# Tuning an antibody against a bacterial aldolase

The target is bacterial 7,8-dihydroneopterin aldolase.

Target sequence: MQQRPDYVRLKDLRFWGRHGHLPFEKELGNRFEVDVDLQMDASQVIQTDHLHDTVDLARVYDLVRARVEGEPCQLLETLAGRIAGDLAGLDHVAAATVRVRKMFPPLEGNTQGVMEVEVTRVP

Starting antibody Fv, numbered sequentially along each chain: VH: QVQLPESGPRLVKPSETLSLTCSVSGESIDEPFILWTWIRQHPGKGLEWIGNINAGEITSYSPSLKTRLTISIDTSKNQFYLRLNSATAADTAVYYCARVQLQVDSLGYPYIIDVVWGQGTTVTVSS VL: DIVMTQSPLSLPVTPGEPASISCRSSQSLVRSSGNNQLDWYLQKPGQSPQLLIYLASNRASGVPDRFSGSGSGTYFTLKISRVEAEDVGVYYCMQSFQLQSTFGQGTKVEIK

Co-folded model of the target and the binder:
């Protein structure tokens, strides 16, 4: 019997952060978008309808915001990995997949391309 | 077509706060790599850069005005603001808001490629 | 604070003749990329300023080709190859090398 996981997702979370290795990136910042996919088991909360039986989405949002708006990382992989690590430590989370997009990467001639990394962590 | 009307009181008494609003139409103020800028011009004199703010609320201020100056942004109203505390007659000027568009060079340094100016508003500081 | 100094401060011209304005910065405006972060603006009588030249030598959109910019490091020049009546106004250089930008004093160009 193959069991499909349940998921909770936050999509297109938008923040201003200062991540990057170039000096002006730390001075001006950039727009970052974050997706979060949390693998979890919803079987209990479906029965109880209690908030403590599921992933606390307000806490998830706060952890993502704190990382993106907080201490700058040089690399997007580092940022995504730290967010995924924080989220994998939350109650009810079996796996955390985080996608981070830098919306205006400092690439000469680039007008519309974005830079995205995806990192998965487990407890 | 982007337009940047400035608004606020035209007369300010000495020691009071000079407050201006720039209302942006024709695009969202929540645009990356735009510096929302205030510039002033004293009577019979040249242009003076005051400061700017980006969509991330990051500010840069003229060192001579820094201690009295606050620039803020409200993306929900599509507006950005100038507050200059403790006004004196020396603050009498035409005040412009401007949309300064940046692009990056081959090494990632930003440079200005376009500027859209408001029409300007005269503020007089007088008793 | 980067100080920008323009010369001359007043420039009477005859239509059809060339004009030249200089701008000096108190420190170099050249990036390691080779770009000089010096811009030129024109403020025509009764109007808001407008961008003419960016990165020392690039014309902004809609700017006639009679305007040209040159220079590097600490010394820059704006040239008008043949002045027209609509070119009167005050010309400003501005450094954009620092986020705390500074303007020159302006050069008033007028018909003599």
């Amino acid at each position: 019997m193959q069991q499909r996981p349940d998921y909770v997702r936050l999509k297109d979370l938008r923040f201003w952060g200062r991540h990057g290795h170039l000096p002006f990136e730390k001075e001006l910042g950039n727009r970052f978008e974050v997706d979060v996919d949390l693998q979890m088991d919803a079987s209990q909360v479906i029965q109880t309808d209690h908030l403590h039986d599921t992933v606390d989405l307000a806490r998830v949002y706060d952890l993502v915001r704190a990382r993106v708006e907080g201490e700058p990382c040089q690399l997007l992989e580092t940022l995504a990995g730290r967010i995924a690590g924080d989220l994998a430590g939350l109650d009810h989370v079996a796996a955390a997949t985080v996608r981070v997009r830098k919306m205006f990467p400092p690439l000469e001639g680039n007008t519309q391309g974005v830079m995205e990394v995806e990192v998965t962590r487990v407890p | 077509q982007v337009q940047l009307p400035e608004s606020g009181p035209r007369l300010v008494k000495p020691s009071e706060t000079l407050s201006l609003t720039c209302s942006v139409s024709g695009e969202s103020i929540d645009e990356p790599f735009i510096l929302w800028t205030w510039i002033r011009q004293h009577p019979g004199k040249g242009l003076e850069w005051i400061g700017n703010i980006n969509a991330g609320e990051i500010t840069s201020y003229s060192p001579s005005l820094k201690t009295r100056l606050t620039i803020s942004i409200d993306t929900s109203k599509n507006q950005f603001y100038l507050r200059l505390n403790s006004a004196t007659a020396a603050d009498t000027a035409v005040y412009y808001c401007a949309r300064v568009q940046l692009q990056v060079d081959s090494l990632g340094y930003p440079y200005i490629i376009d500027v859209v100016w408001g029409q300007g508003t005269t503020v007089t500081v007088s008793s | 604070d980067i100080v920008m100094t323009q010369s001359p401060l007043s420039l009477p011209v005859t239509p059809g003749e060339p004009a030249s304005i200089s701008c000096r910065s108190s420190q170099s405006l050249v990036r390691s990329s080779g770009n000089n972060q010096l811009d030129w603006y024109l403020q025509k009588p009764g109007q808001s300023p407008q961008l003419l030249i960016y990165l020392a030598s690039n014309r902004a959109s809609g700017v006639p080709d009679r305007f040209s910019g040159s220079g590097s490091g600490t010394y820059f020049t704006l040239k008008i190859s043949r002045v027209e009546a609509e070119d009167v106004g005050v010309y400003y250089c501005m450094q954009s090398f620092q986020l705390q930008s500074t303007f020159g004093q302006g050069t008033k160009v007028e018909i003599k």

Every structure here, and every gain, loss or tie, is a computational estimate rather than a measurement.

## The heavy-chain CDR-H2 loop and its neighbours

What do heavy-chain N54A and G56L do together?

Prediction: The design ranks far worse than the start. Originally, heavy-chain Asn54 rests against target Trp16 and hydrogen-bonds to the backbone of target Leu28, while heavy-chain Gly56 grazes Trp16. The variant has no reliable pose. Alanine cannot make that side-chain bond, and leucine may crowd the loop, but their effects cannot be separated.

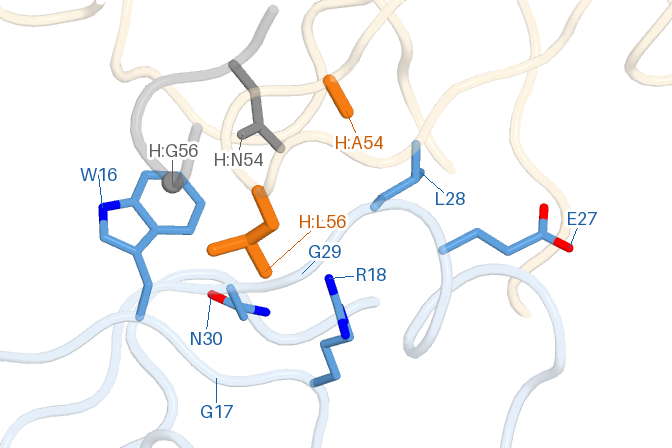
Heavy-chain N54A and G56L near target Trp16 and Leu28, with old side chains in gray, new ones in orange and target residues in blue. Each close-up shows one of several predicted models, with close polar atoms joined by dashes; the text goes by what most predictions agree on, which may be fewer bonds.

How about heavy-chain D30E with G56S?

Prediction: Predicted binding is reduced. Heavy-chain Asp30, in CDR-H1, starts with a salt bridge to target Arg31, but this variant cannot be placed with confidence. Since glutamate keeps the charge, suspicion falls on replacing the glycine beside target Trp16.

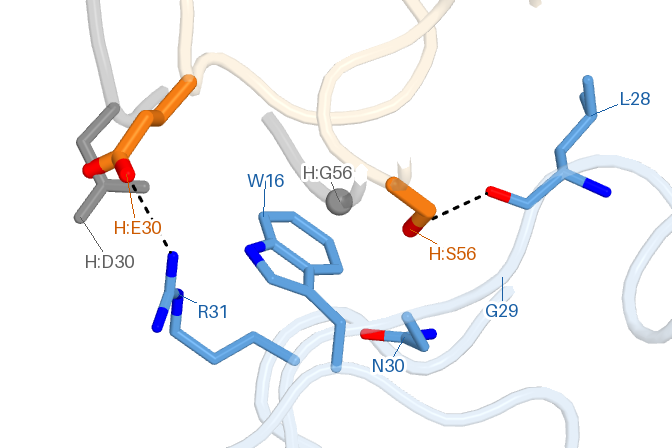
Heavy-chain D30E and G56S with target Trp16, Leu28 and Arg31.

What follows from heavy-chain T59P and V104I?

Prediction: The ranking hardly moves, so the start remains the current lead. Heavy-chain position 59 has no lasting target contact either way. In CDR-H3, heavy-chain Val104 sits against target Phe24 and Pro106, whereas isoleucine keeps only Pro106.

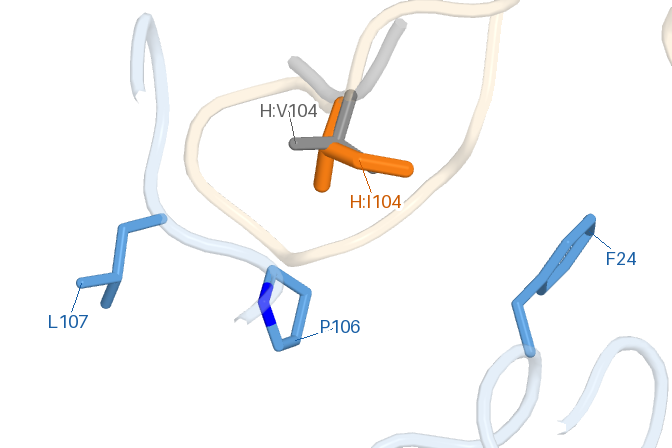
Heavy-chain V104I beside target Phe24 and Pro106.

What does heavy-chain I58P do?

Prediction: It is expected to hurt. Heavy-chain Ile58 spans target Arg18, Glu27 and Leu28, while proline reaches only Leu28. Heavy-chain Tyr109 picks up target Pro23, apparently too little to offset a shorter side chain and a more constrained backbone.

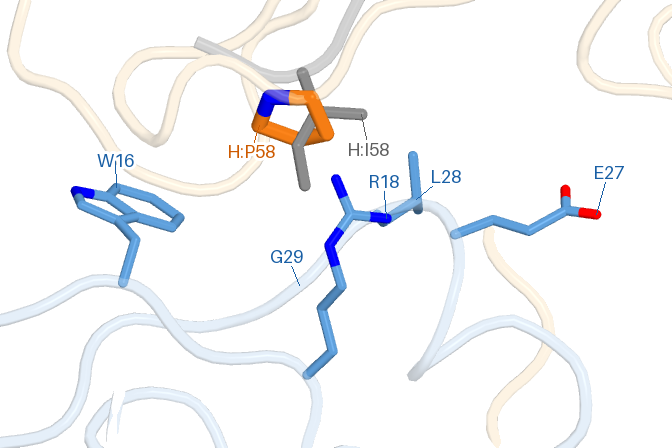
Heavy-chain I58P near target Arg18, Glu27 and Leu28.

## CDR-H3 and the surrounding loops

What happens with heavy-chain D30E and L107A?

Prediction: Predicted affinity increases, and this design becomes the current lead. The salt bridge from heavy-chain position 30 moves from target Arg31 to Arg14. Heavy-chain Leu107 only brushed target Leu22, and alanine brushes both Leu22 and Pro23.

Nearby, heavy-chain Gly108 gains a backbone-to-backbone hydrogen bond with target Phe24, and heavy-chain Tyr109 settles on Pro23. A smaller residue may let CDR-H3 fit more closely, though neither mutation can take sole credit.

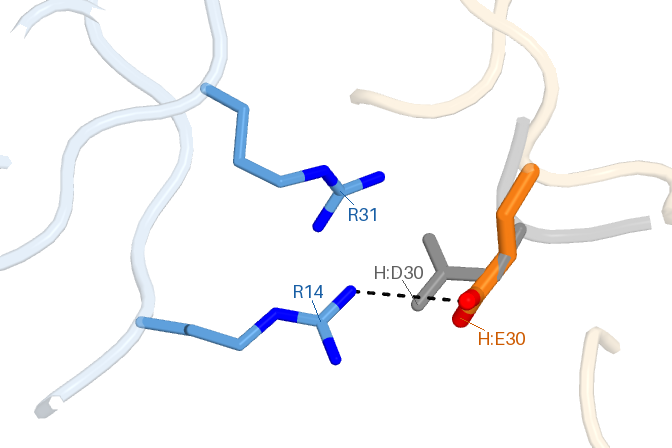
Heavy-chain D30E with target Arg14 and Arg31.

How does heavy-chain V104N compare?

Prediction: It ranks worse than the current lead. Valine touches target Phe24 and Pro106, but asparagine keeps only Phe24. A polar amide probably suits these nonpolar rings poorly, since it sheds water without gaining a hydrogen-bond partner.

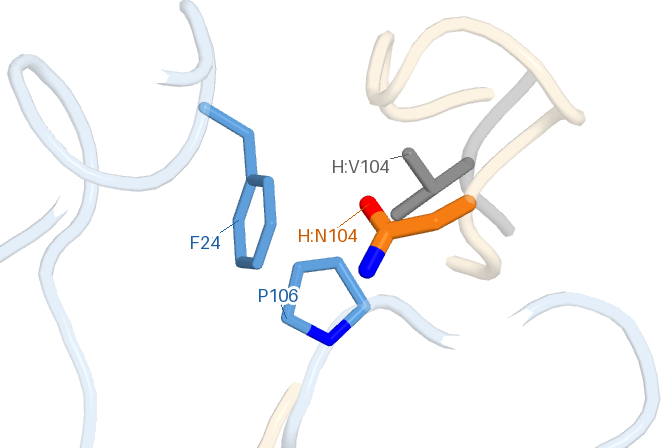
Heavy-chain V104N beside target Phe24 and Pro106.

What is the effect of heavy-chain Y109S?

Prediction: Predicted affinity decreases. Tyrosine lies against target Pro23, a common pairing of rings, while serine merely skims target Phe24. Heavy-chain Gly108 also loses its bond to Phe24, and heavy-chain Pro110 leaves target Leu28. The tyrosine therefore seems to hold this whole stretch of loop in place.

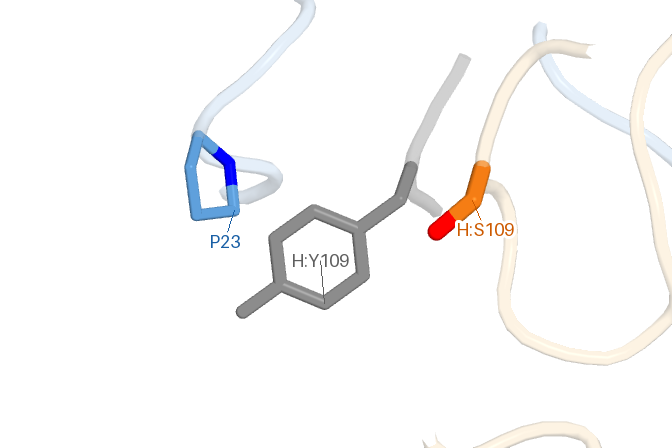
Heavy-chain Y109S next to target Pro23.

What about heavy-chain I58Y with V104L?

Prediction: Predicted binding is sharply reduced. In the current lead, heavy-chain Ile58 contacts target Trp16, Arg18 and Leu28, and tyrosine keeps these while adding Gly29. Leucine retains both of valine's partners, target Phe24 and Pro106.

However, the backbone bond between heavy-chain Gly108 and Phe24 disappears. The extra bulk may shift the loops, although the contacts do not fully explain so large a drop or show which mutation causes it.

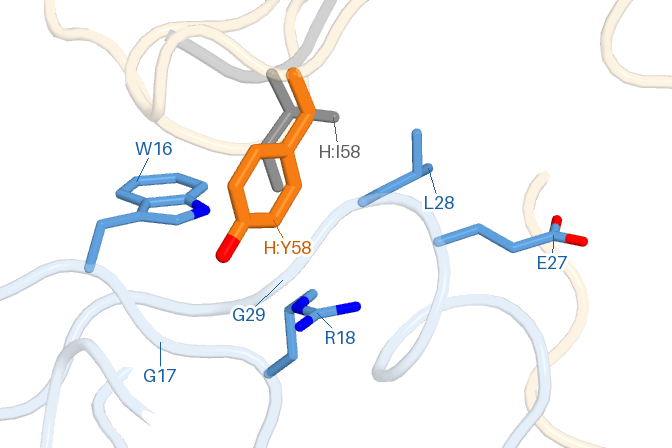
Heavy-chain I58Y among target Trp16, Arg18, Leu28 and Gly29.

## CDR-H2 and the rim of the interface

What does heavy-chain A55M do?

Prediction: Predicted binding is improved, and A55M joins D30E and L107A in the current lead. Alanine touches only target Trp16, while methionine also reaches target Phe104. Its flexible, nonpolar side chain plausibly fills space between these aromatic rings. Heavy-chain Phe33 also gains target Pro106, though heavy-chain Ile58 loses target Arg18.

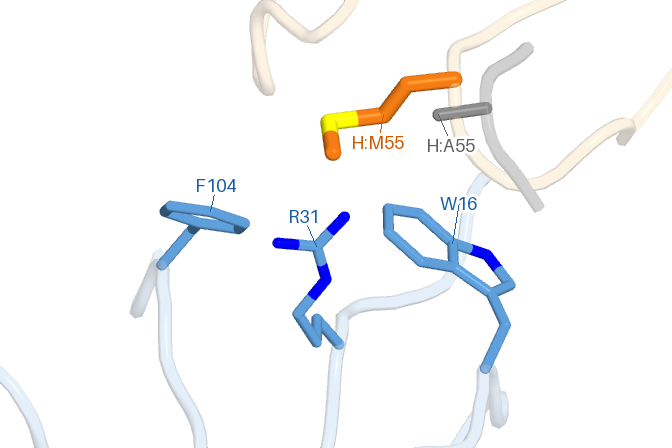
Heavy-chain A55M with target Trp16, Arg31 and Phe104.

How do heavy-chain E57G and S60F fare?

Prediction: The design ranks about level with the current lead and is not kept. Neither original residue engages the target consistently, and nor does the new glycine. Phenylalanine adds packing against target Glu27 and Leu28, but that extra contact brings the pair no net benefit.

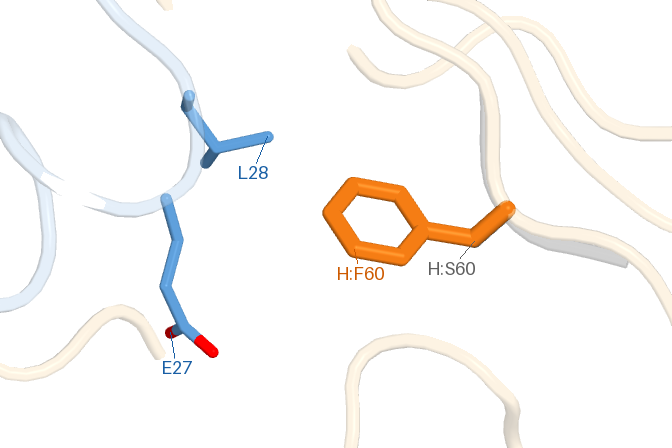
Heavy-chain S60F beside target Glu27 and Leu28.

What comes of heavy-chain E31Q and light-chain Q98K?

Prediction: Predicted binding is essentially unchanged, and both are left out. These mutations remove a negative charge from CDR-H1 and add a positive one to CDR-L3. Neither position holds a target contact before or after, which probably explains the indifference.

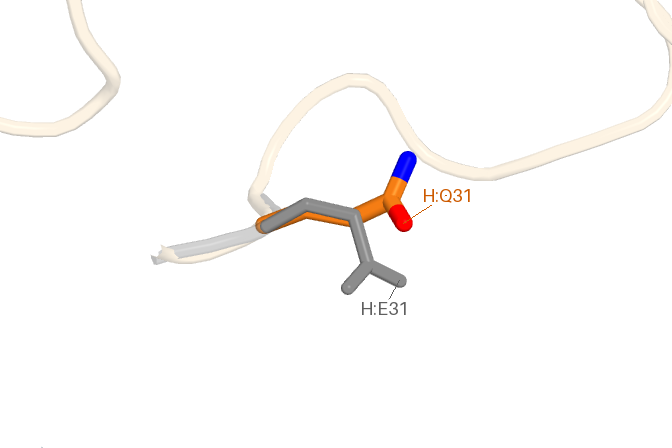
Heavy-chain E31Q, with no target residue close enough to draw.

## The CDR-H3 and CDR-H2 anchors and their surroundings

What does heavy-chain V115A change?

Prediction: The result is a near tie, so the current lead stays. At the base of CDR-H3, neither valine nor alanine makes steady contact with the target. Heavy-chain Ile58 regains target Arg18, to no evident advantage.

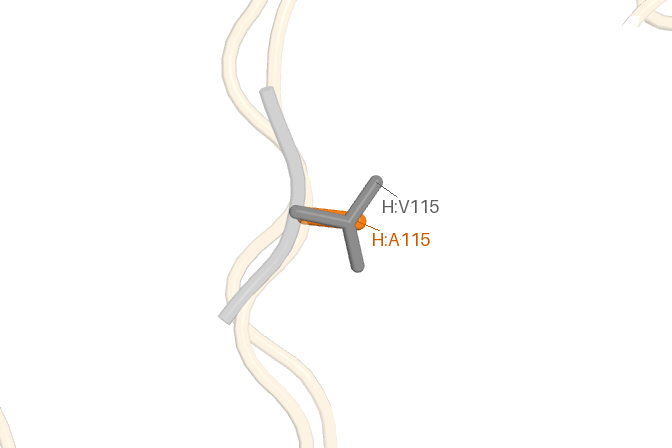
Heavy-chain V115A, with no target residue within drawing range.

What happens with heavy-chain N54D?

Prediction: Predicted affinity falls steeply. Asparagine hydrogen-bonds to the backbone of target Leu28, whereas the aspartate variant finds no dependable pose. Aspartate is similar in shape but negatively charged, and it lacks the amide that can donate to a backbone carbonyl. That suggests a need for a neutral donor, consistent with the earlier design containing N54A.

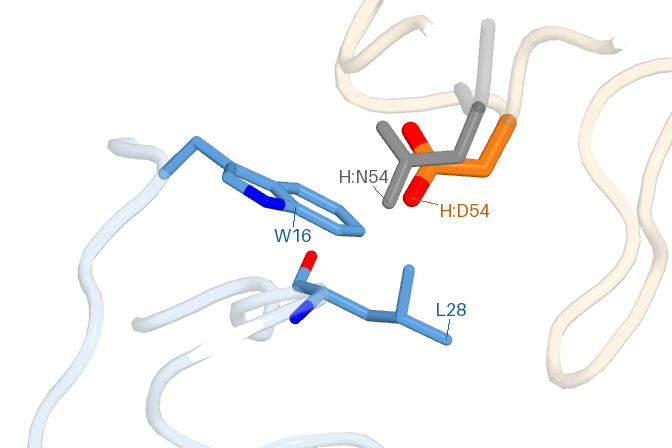
Heavy-chain N54D near target Trp16 and Leu28.

How do heavy-chain V104P and P110V work together?

Prediction: They rank about the same as the current lead and are not carried forward. At heavy-chain position 104, proline keeps target Phe24 but loses Pro106. At position 110, valine preserves proline's contacts with target Phe24 and Leu28.

Heavy-chain Phe33 loses target Phe104 and Pro106, while heavy-chain Ile58 recovers target Arg18. Both replacements are compact and nonpolar, which may be why the pair is tolerated.

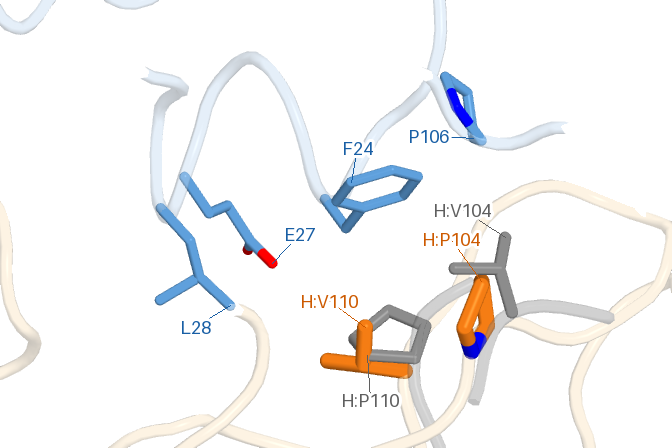
Heavy-chain V104P and P110V with target Phe24, Leu28 and Pro106.

What about heavy-chain G56S with Y109N?

Prediction: This design ranks far worse. Heavy-chain Gly56 had lightly touched target Trp16 and heavy-chain Tyr109 had covered target Pro23, but no trustworthy pose remains. Either mutation could be responsible. Removing the tyrosine ring was already costly, and every design replacing Gly56 loses its pose, though always alongside another mutation.

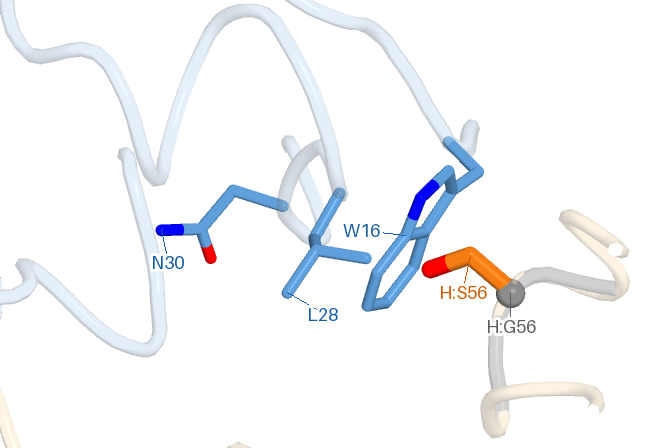
Heavy-chain G56S, laid onto the earlier design's pose, near target Trp16, Leu28 and Asn30.

## What this target wants from a binder

The best design carries heavy-chain D30E, A55M and L107A. It ranks far better than the start, and its predicted interface is moderately confident.

Final sequence: VH: QVQLPESGPRLVKPSETLSLTCSVSGESIEEPFILWTWIRQHPGKGLEWIGNINMGEITSYSPSLKTRLTISIDTSKNQFYLRLNSATAADTAVYYCARVQLQVDSAGYPYIIDVVWGQGTTVTVSS VL: DIVMTQSPLSLPVTPGEPASISCRSSQSLVRSSGNNQLDWYLQKPGQSPQLLIYLASNRASGVPDRFSGSGSGTYFTLKISRVEAEDVGVYYCMQSFQLQSTFGQGTKVEIK

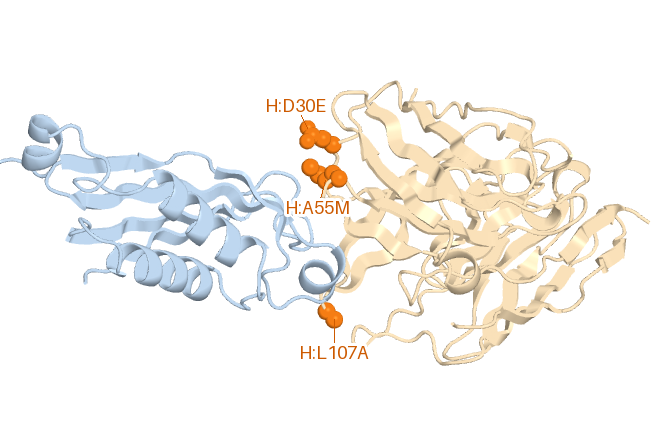
The whole final complex, with the target in pale blue, the antibody in pale orange and side chains that differ from the start as orange spheres.

The predictions favor nonpolar packing held in place by a few hydrogen bonds. In CDR-H2, they favor heavy-chain Asn54 for its bond to the target Leu28 backbone, Met55 across target Trp16 and Phe104, and Ile58 against Trp16 and Leu28. Glycine is the safest choice at heavy-chain position 56.

In CDR-H3, they favor the ring of heavy-chain Tyr109 on target Pro23 and the Gly108 backbone bonded to target Phe24. Compact nonpolar residues suit heavy-chain positions 104 and 110, also beside Phe24. Alanine at heavy-chain 107 is favored together with Glu30, whose salt bridge is to target Arg31 in the final model.

Heavy-chain Pro32, Phe33 and Leu35 and light-chain Leu99 complete the modelled packing, but were never varied.

In the heavy chain, the predictions argue against replacing Asn54 or Gly56, proline at 58, a polar residue at 104, small polar residues at 109, and enlarging 58 and 104 together. Mutations at positions that do not touch the target are expected to offer little.